Reshaping a nanobody against a Mut7-C domain-containing protein

The surface this nanobody covers combines a stretch of strand, neighbouring loops and helical turns, with hydrophobic and charged side chains close together. It belongs to a ubiquitin Mut7-C domain-containing protein from Bacillota, and the sequence used may be just one domain of that protein.

Target sequence: MLITIELKGQLIWCVDKKKTIPIETFEGNLKDLIILLRLPESEIGMILVNQKKEPLSYCVKDNDHIIIVPVVGGG

Starting nanobody: QVQLVESGGGLVQAGGSLRLSCAASGIIVSDNNMAWYRQDPGKQRALVARILDDGSIKYDDSVKGRFTISRDNAKNTVHLQMNSLKPEDTAVYYCNALVAYNYRSYWGQGTQVTVSS

Structure prediction before any mutation:
Amino acid sequence: MLITIELKGQLIWCVDKKKTIPIETFEGNLKDLIILLRLPESEIGMILVNQKKEPLSYCVKDNDHIIIVPVVGGG
Amino acid sequence: QVQLVESGGGLVQAGGSLRLSCAASGIIVSDNNMAWYRQDPGKQRALVARILDDGSIKYDDSVKGRFTISRDNAKNTVHLQMNSLKPEDTAVYYCNALVAYNYRSYWGQGTQVTVSS
Repeated sequence: MLITIELKGQLIWCVDKKKTIPIETFEGNLKDLIILLRLPESEIGMILVNQKKEPLSYCVKDNDHIIIVPVVGGG
Repeated sequence: QVQLVESGGGLVQAGGSLRLSCAASGIIVSDNNMAWYRQDPGKQRALVARILDDGSIKYDDSVKGRFTISRDNAKNTVHLQMNSLKPEDTAVYYCNALVAYNYRSYWGQGTQVTVSS
């Protein structure tokens, strides 16, 4: 199973500056995925799976293209 | 090159215990994401237990309290202690490494676990 992760904005720094990460063999939901990537949940604004916003409970499927978007603004 | 070799499978009576071992070469188990998957006859592989490089652990709900994943860093080995075994635990068990720096996956050849009633 292969999935593709695209990171936006400052989130790239959390994964050693990698903007796009192919992950081989993953089973779990989006919460499991952000833990695997060492992304703090508090810095994530939303997650798009195949261009649709999905909750952290979404179970990842083969060939999913996942875009992780950081929180906006704030200070 | 990465190689994973499973051992410790076999035939055991229900209620018994087995300890699976996954000896790794080409990677350091404490620096990478390690897991055990199972494959039932005619089914796809499913996650049983995962230990990430930071030490965080996840179990499938069906094995919580009965199975324990651990690392032996001195032997570069990952273990799955399987207690209170049930016939439904019968499967081929695979060691998996998801390498932390590139997220590539490596598999062992599997070890058969058979639990008789």

All structures and outcomes here are computed, with each substitution judged from a predicted interface and none measured. Each variant is made from the running best and compared with it. Residues are numbered sequentially along each chain, not by an antibody scheme.

1. D53I replaces an aspartate in the binder's CDR2, whose contacts are unknown because the starting design cannot be placed reliably on the target. Predicted binding with D53I improves, and the variant becomes the running best. Ile53 rests against the target's Ile35 and Leu36, and a hydrophobic side chain probably suits this helical patch better than a carboxylate does.

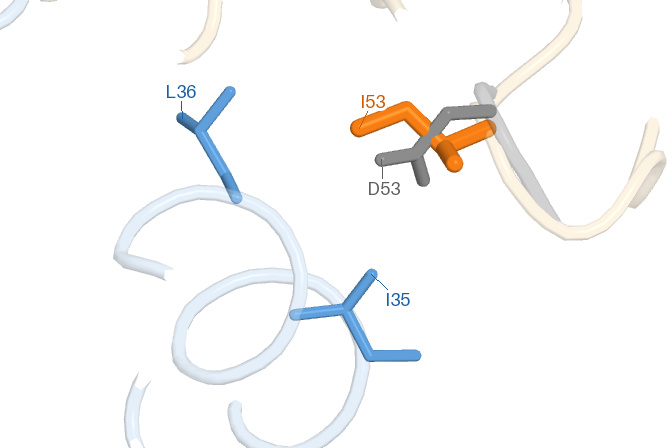
D53I beside target Ile35 and Leu36, with the old binder laid onto the new pose, the old side chain gray, the new one orange and target residues blue. The close-ups each come from a single predicted structure, whose polar contacts are dashed; a bond that most other predictions lack is treated as absent in the text.

2. N33Y changes a CDR1 asparagine that only grazes the target's Phe26 and Leu36. The model suggests that affinity is higher than before, so N33Y is kept. Tyr33 packs against both residues and hydrogen-bonds to the target backbone at Thr25 and Glu27, a double role that likely explains the gain. The binder's Arg50 also gains a salt bridge to target Asp32, and binder Asp54 no longer sits close to that like charge, though a few packing contacts are lost.

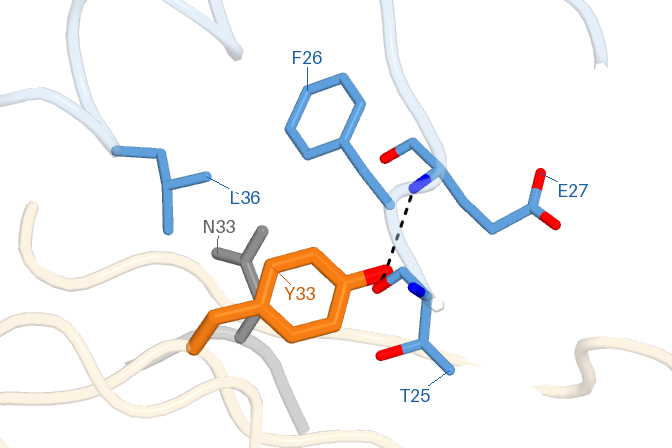
N33Y with target Thr25, Phe26, Glu27 and Leu36.

3. Y101E swaps a CDR3 tyrosine that brushes the target's Lys18. If it were made, binding would probably be about the same, and the running best stands. Glu101 forms a backbone hydrogen bond with Lys18 but no salt bridge, so the side chain seems to matter little.

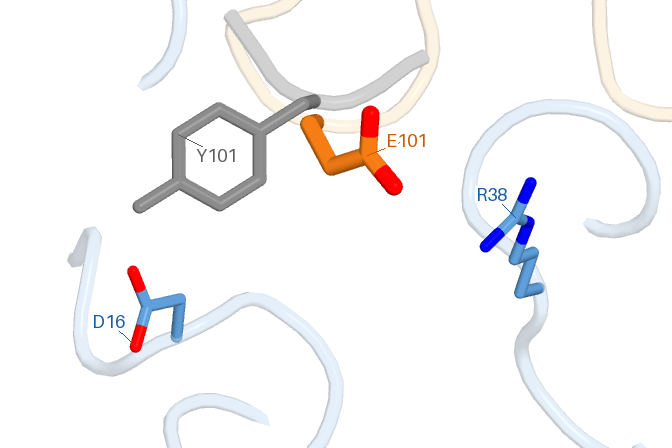
Y101E with target Asp16 and Arg38.

4. S105N enlarges a CDR3 serine that packs against the target's Thr25 and hydrogen-bonds to it. Under S105N, modelled binding is worse, and serine stays. Asn105 bonds to the threonine's backbone instead, while the binder's Asn96 loses its own bond to Thr25. The larger side chain may disturb a closely fitted polar network.

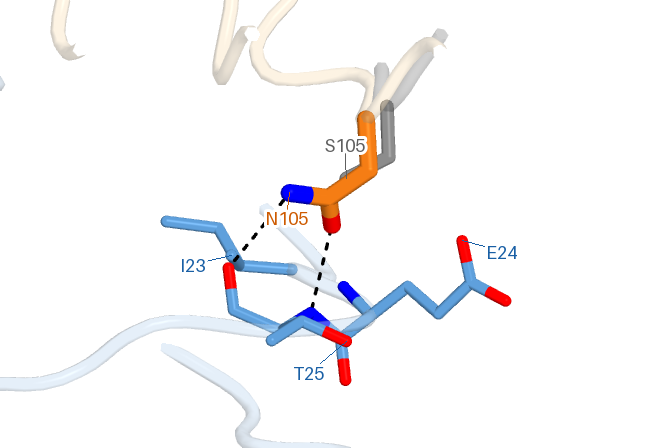
S105N with target Ile23, Glu24 and Thr25.

5. A100S adds a hydroxyl to a CDR3 alanine in faint contact with the target's Arg38. The calculations indicate that it favors complex formation, and it joins the running best. Ser100 still only skims Arg38, while the binder's Tyr103 gains packing against target Lys18. The serine's own contacts do not explain the gain.

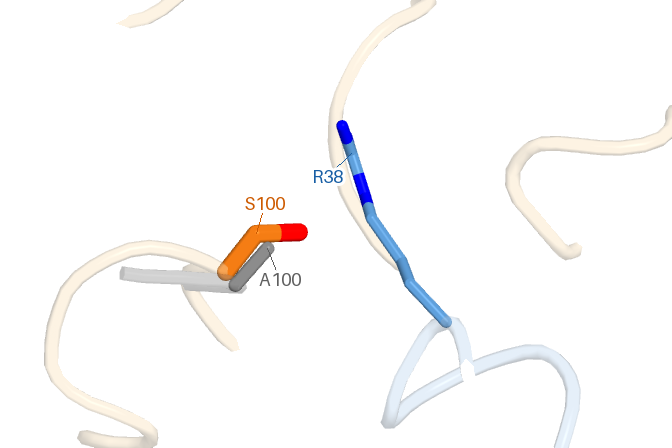
A100S with target Arg38.

6. Y33R replaces the CDR1 tyrosine that packs against target Phe26 and Leu36 and bonds to the backbone of Thr25 and Glu27. Predicted binding drops, so tyrosine remains. Arg33 keeps the Thr25 bond and forms a salt bridge with Glu27, but gives up the packing on Phe26 and Leu36, and the binder's Leu98 also leaves Phe26. The charge pair apparently cannot repay that hydrophobic loss.

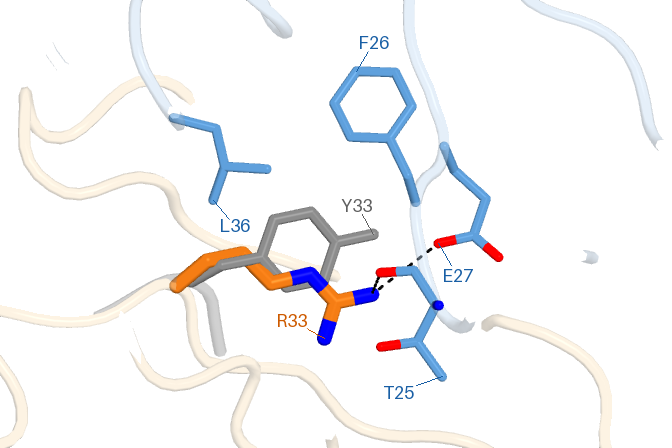
Y33R with target Thr25, Phe26, Glu27 and Leu36.

7. Y103N alters a CDR3 tyrosine lying across the target's Lys18, Ile21, Ile23 and Leu37. Computed binding with Y103N worsens sharply, and the variant is set aside. Asn103 reaches only Ile21, and is probably too small and polar to cover this largely hydrophobic patch.

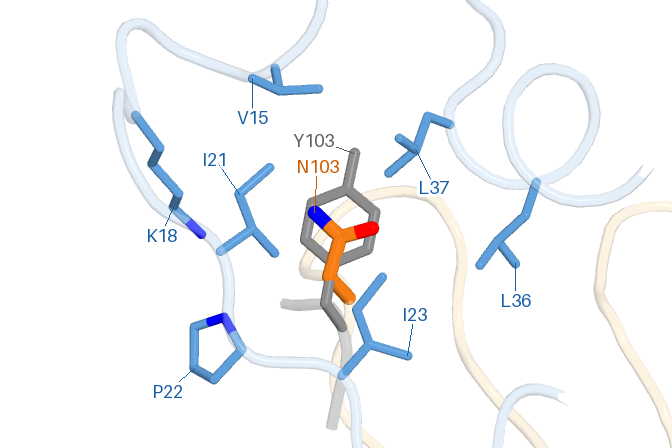
Y103N with target residues including Lys18, Ile21, Ile23 and Leu37.

8. D31E lengthens a CDR1 aspartate that has a backbone hydrogen bond with the target's Arg38. The model leaves affinity about where it was, and aspartate is retained. Glu31 makes the same backbone bond, which plausibly does not depend on side-chain length.

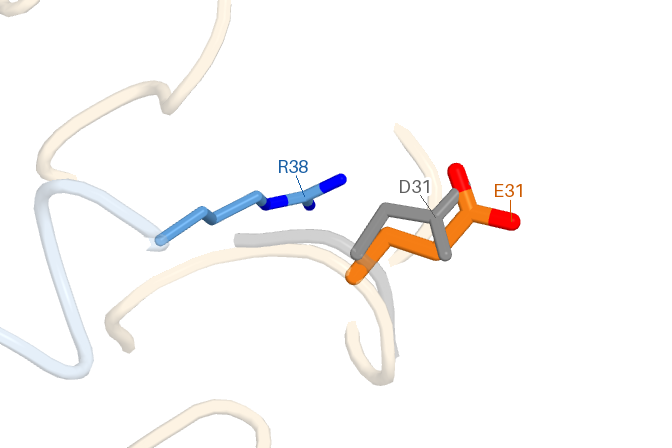
D31E with target Arg38.

9. S105D puts a carboxylate in place of the CDR3 serine that bonds to target Thr25. If it were made, binding would probably be severely compromised, so it is not adopted. The model no longer finds a reliable pose. As with asparagine, size may be a problem, and a negative charge near the target's Glu24 could add to it.

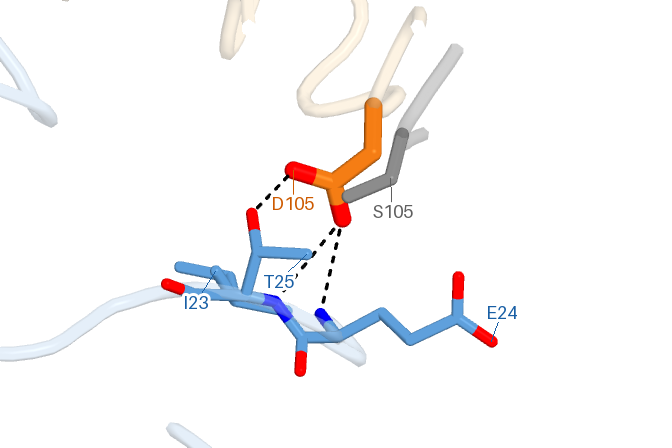
S105D with target Ile23, Glu24 and Thr25.

10. Y33L offers an aliphatic side chain where the binder's tyrosine both packs on the target and bonds to its backbone. Under Y33L, predicted binding is far worse, and Tyr33 stays. Leu33 touches target Phe26 but misses Leu36 and makes neither hydrogen bond. Taken with Y33R, this suggests that the position needs hydrophobic reach and a polar tip together.

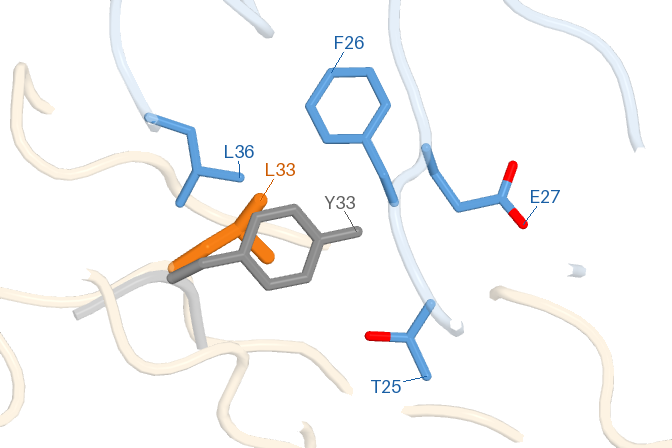
Y33L with target Thr25, Phe26, Glu27 and Leu36.

11. L98Y changes a CDR3 leucine nestled among the target's Ile23, Phe26 and Leu36. The calculations indicate that it strongly disfavors complex formation, and the running best is unchanged. No dependable pose remains to inspect, but a tyrosine may simply be too bulky for this space.

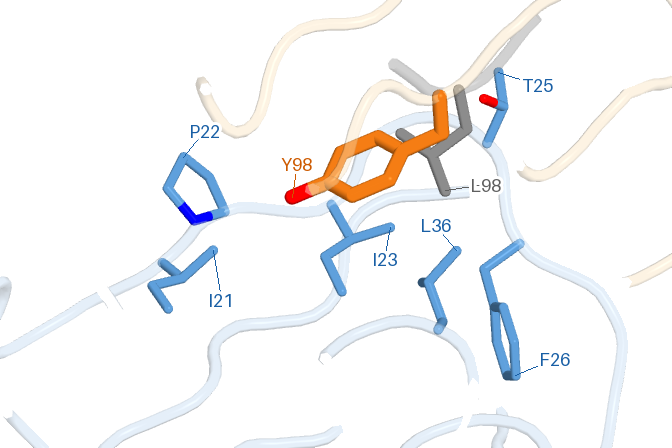
L98Y with target residues including Ile23, Phe26 and Leu36.

12. R50Y replaces the CDR2 arginine that forms a salt bridge with target Asp32 and bonds to the backbone of Glu27. Given R50Y, expected binding drops, so arginine is kept. Tyr50 packs against Glu27, Gly28 and Asp32 and hydrogen-bonds to Asp32, whose salt bridge passes to the binder's Lys58. Binder Tyr33, however, loses its hold on target Thr25 and Leu36, so the compensation appears only partial.

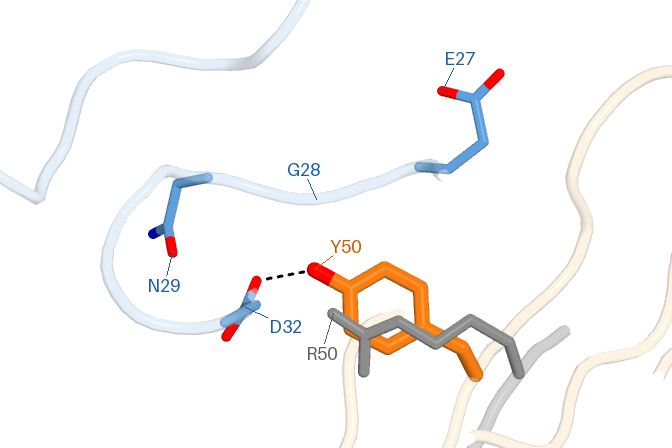
R50Y with target Glu27, Gly28, Asn29 and Asp32.

13. D54M exchanges a CDR2 aspartate that leans on the target's Ile35. Predicted binding with D54M worsens, and it is not carried forward. Met54 touches the same isoleucine and nothing new, while the binder's Lys58 and Tyr103 lose packing on target Glu27 and Lys18. The local contacts offer no clear reason.

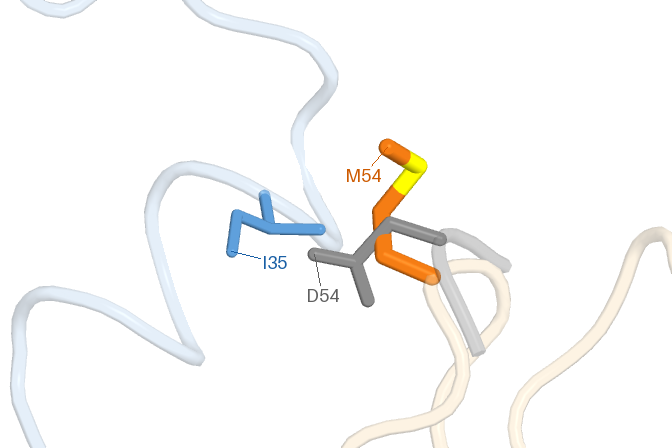
D54M with target Ile35.

14. R50S shortens the CDR2 arginine that engages target Glu27 and Asp32. The model suggests that affinity is much lower than before, and Arg50 remains. The binder cannot be placed with confidence, presumably because serine has neither the reach nor the charge to pair with Asp32.

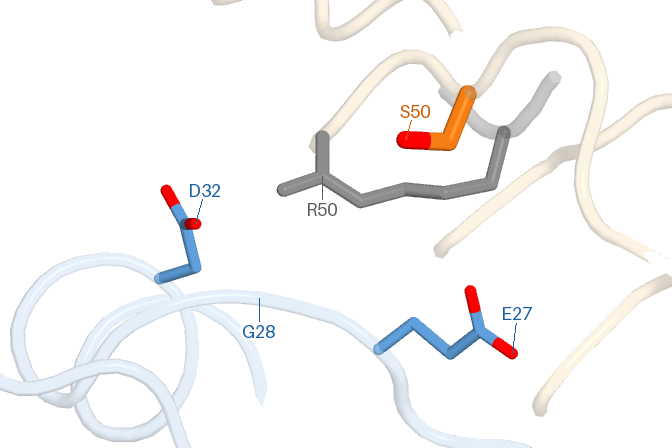
R50S with target Glu27, Gly28 and Asp32.

15. R50N puts a neutral amide in place of that same arginine. If it were made, binding would probably be badly compromised, so the running best stands. Asn50 preserves the bond to the target's Glu27 backbone but not the Asp32 salt bridge, and the binder's Tyr33, Leu52 and Ile53 each lose a packing contact. The backbone bond alone seems insufficient.

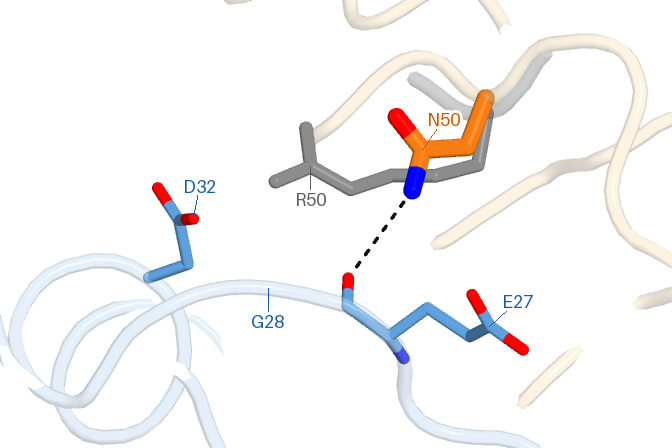
R50N with target Glu27, Gly28 and Asp32.

16. L52I moves the branch point of a CDR2 leucine that sits against the target's Asp32 and Ile35. Under L52I, modelled binding is worse, and leucine stays. Ile52 touches the same pair, but the binder's Tyr33, Lys58 and Tyr103 each shed a contact. The altered shape may shift how the binder seats.

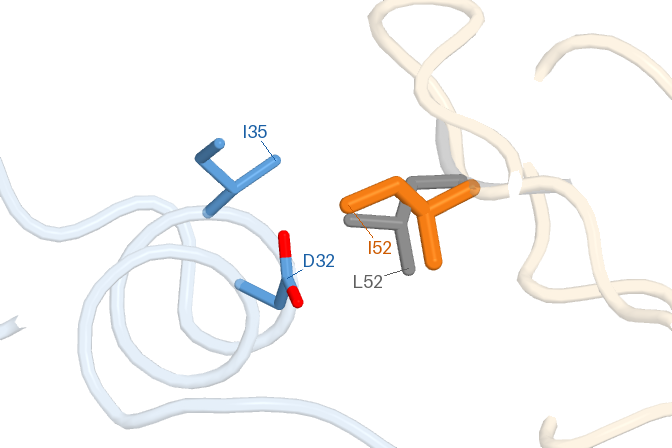
L52I with target Asp32 and Ile35.

17. L98I makes the same isomer swap in CDR3, where leucine contacts the target's Ile23, Phe26 and Leu36. The calculations indicate that it favors complex formation, and this becomes the running best. Ile98 keeps all three partners, while binder Ser100 gains a hydrogen bond to target Arg38 and binder Ser105 gains one to the backbone of target Glu24. Isoleucine may settle the loop without adding the bulk of tyrosine.

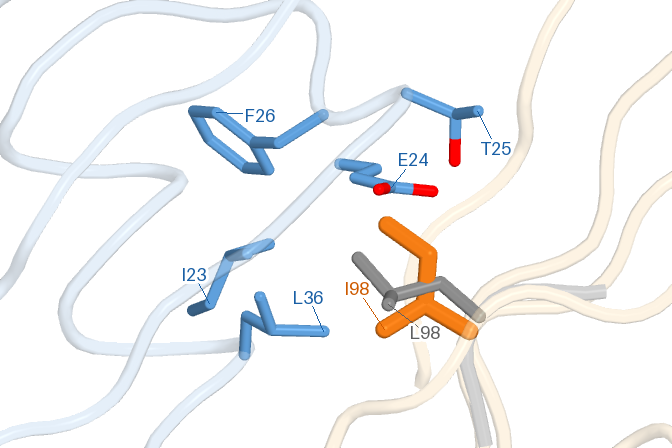
L98I with target Ile23, Glu24, Thr25, Phe26 and Leu36.

18. R50N is now tried alongside Ile98, again replacing the arginine that holds target Glu27 and Asp32. Predicted binding drops steeply, and the substitution is discarded. Asn50 keeps only the Glu27 backbone bond, and binder Tyr33 loses its bond to target Thr25. The same result in two backgrounds supports the importance of reaching Asp32.

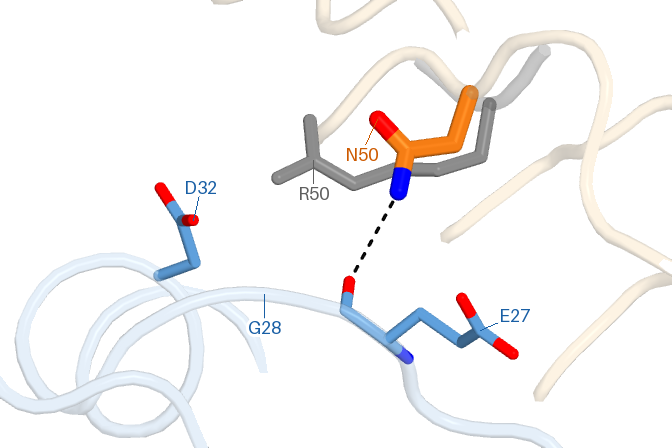
R50N with target Glu27, Gly28 and Asp32.

19. Y103F removes the hydroxyl from the CDR3 tyrosine, which now covers the target's Val15, Ile21, Ile23 and Leu37. Computed binding with Y103F holds, and tyrosine is left in place. Phe103 keeps all these contacts, suggesting that the ring does the work.

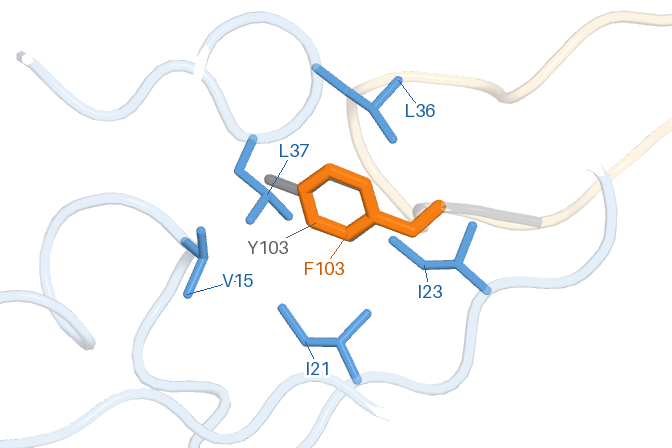
Y103F with target Val15, Ile21, Ile23, Leu36 and Leu37.

The best design overall carries N33Y, D53I, L98I and A100S. It is predicted to bind far better than the starting nanobody, although its modelled interface is only moderately confident.

Final nanobody: QVQLVESGGGLVQAGGSLRLSCAASGIIVSDNYMAWYRQDPGKQRALVARILIDGSIKYDDSVKGRFTISRDNAKNTVHLQMNSLKPEDTAVYYCNAIVSYNYRSYWGQGTQVTVSS

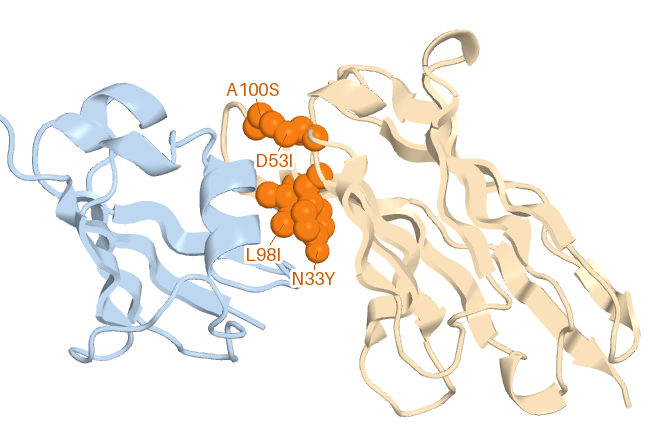
The final complex, with the target pale blue, the binder pale orange and the side chains that differ from the start as orange spheres.

Against this target, the predictions favor well-fitted hydrophobic cover bordered by specific polar contacts. Binder position 103 wants an aromatic ring over target Val15, Ile21, Ile23 and Leu37. Position 98 wants a compact aliphatic group among Ile23, Phe26 and Leu36, with isoleucine the best tried. Tyrosine at 33 joins packing on Phe26 and Leu36 to backbone hydrogen bonds, while leucine at 52 and isoleucine at 53 cover the target's Ile35.

On the polar side, the predictions favor arginine at binder position 50 to pair with target Asp32, a small serine at 105 beside Thr25, and serine at 100 near Arg38. Positions 31 and 101 tolerate the glutamates tried. The changes to avoid are short neutral side chains at 50, larger or acidic ones at 105, a bulky ring at 98, a small polar residue at 103, and losing either of the tyrosine's roles at 33. Isoleucine at 52 and methionine at 54 are also disfavored, even though each keeps the original residue's contacts.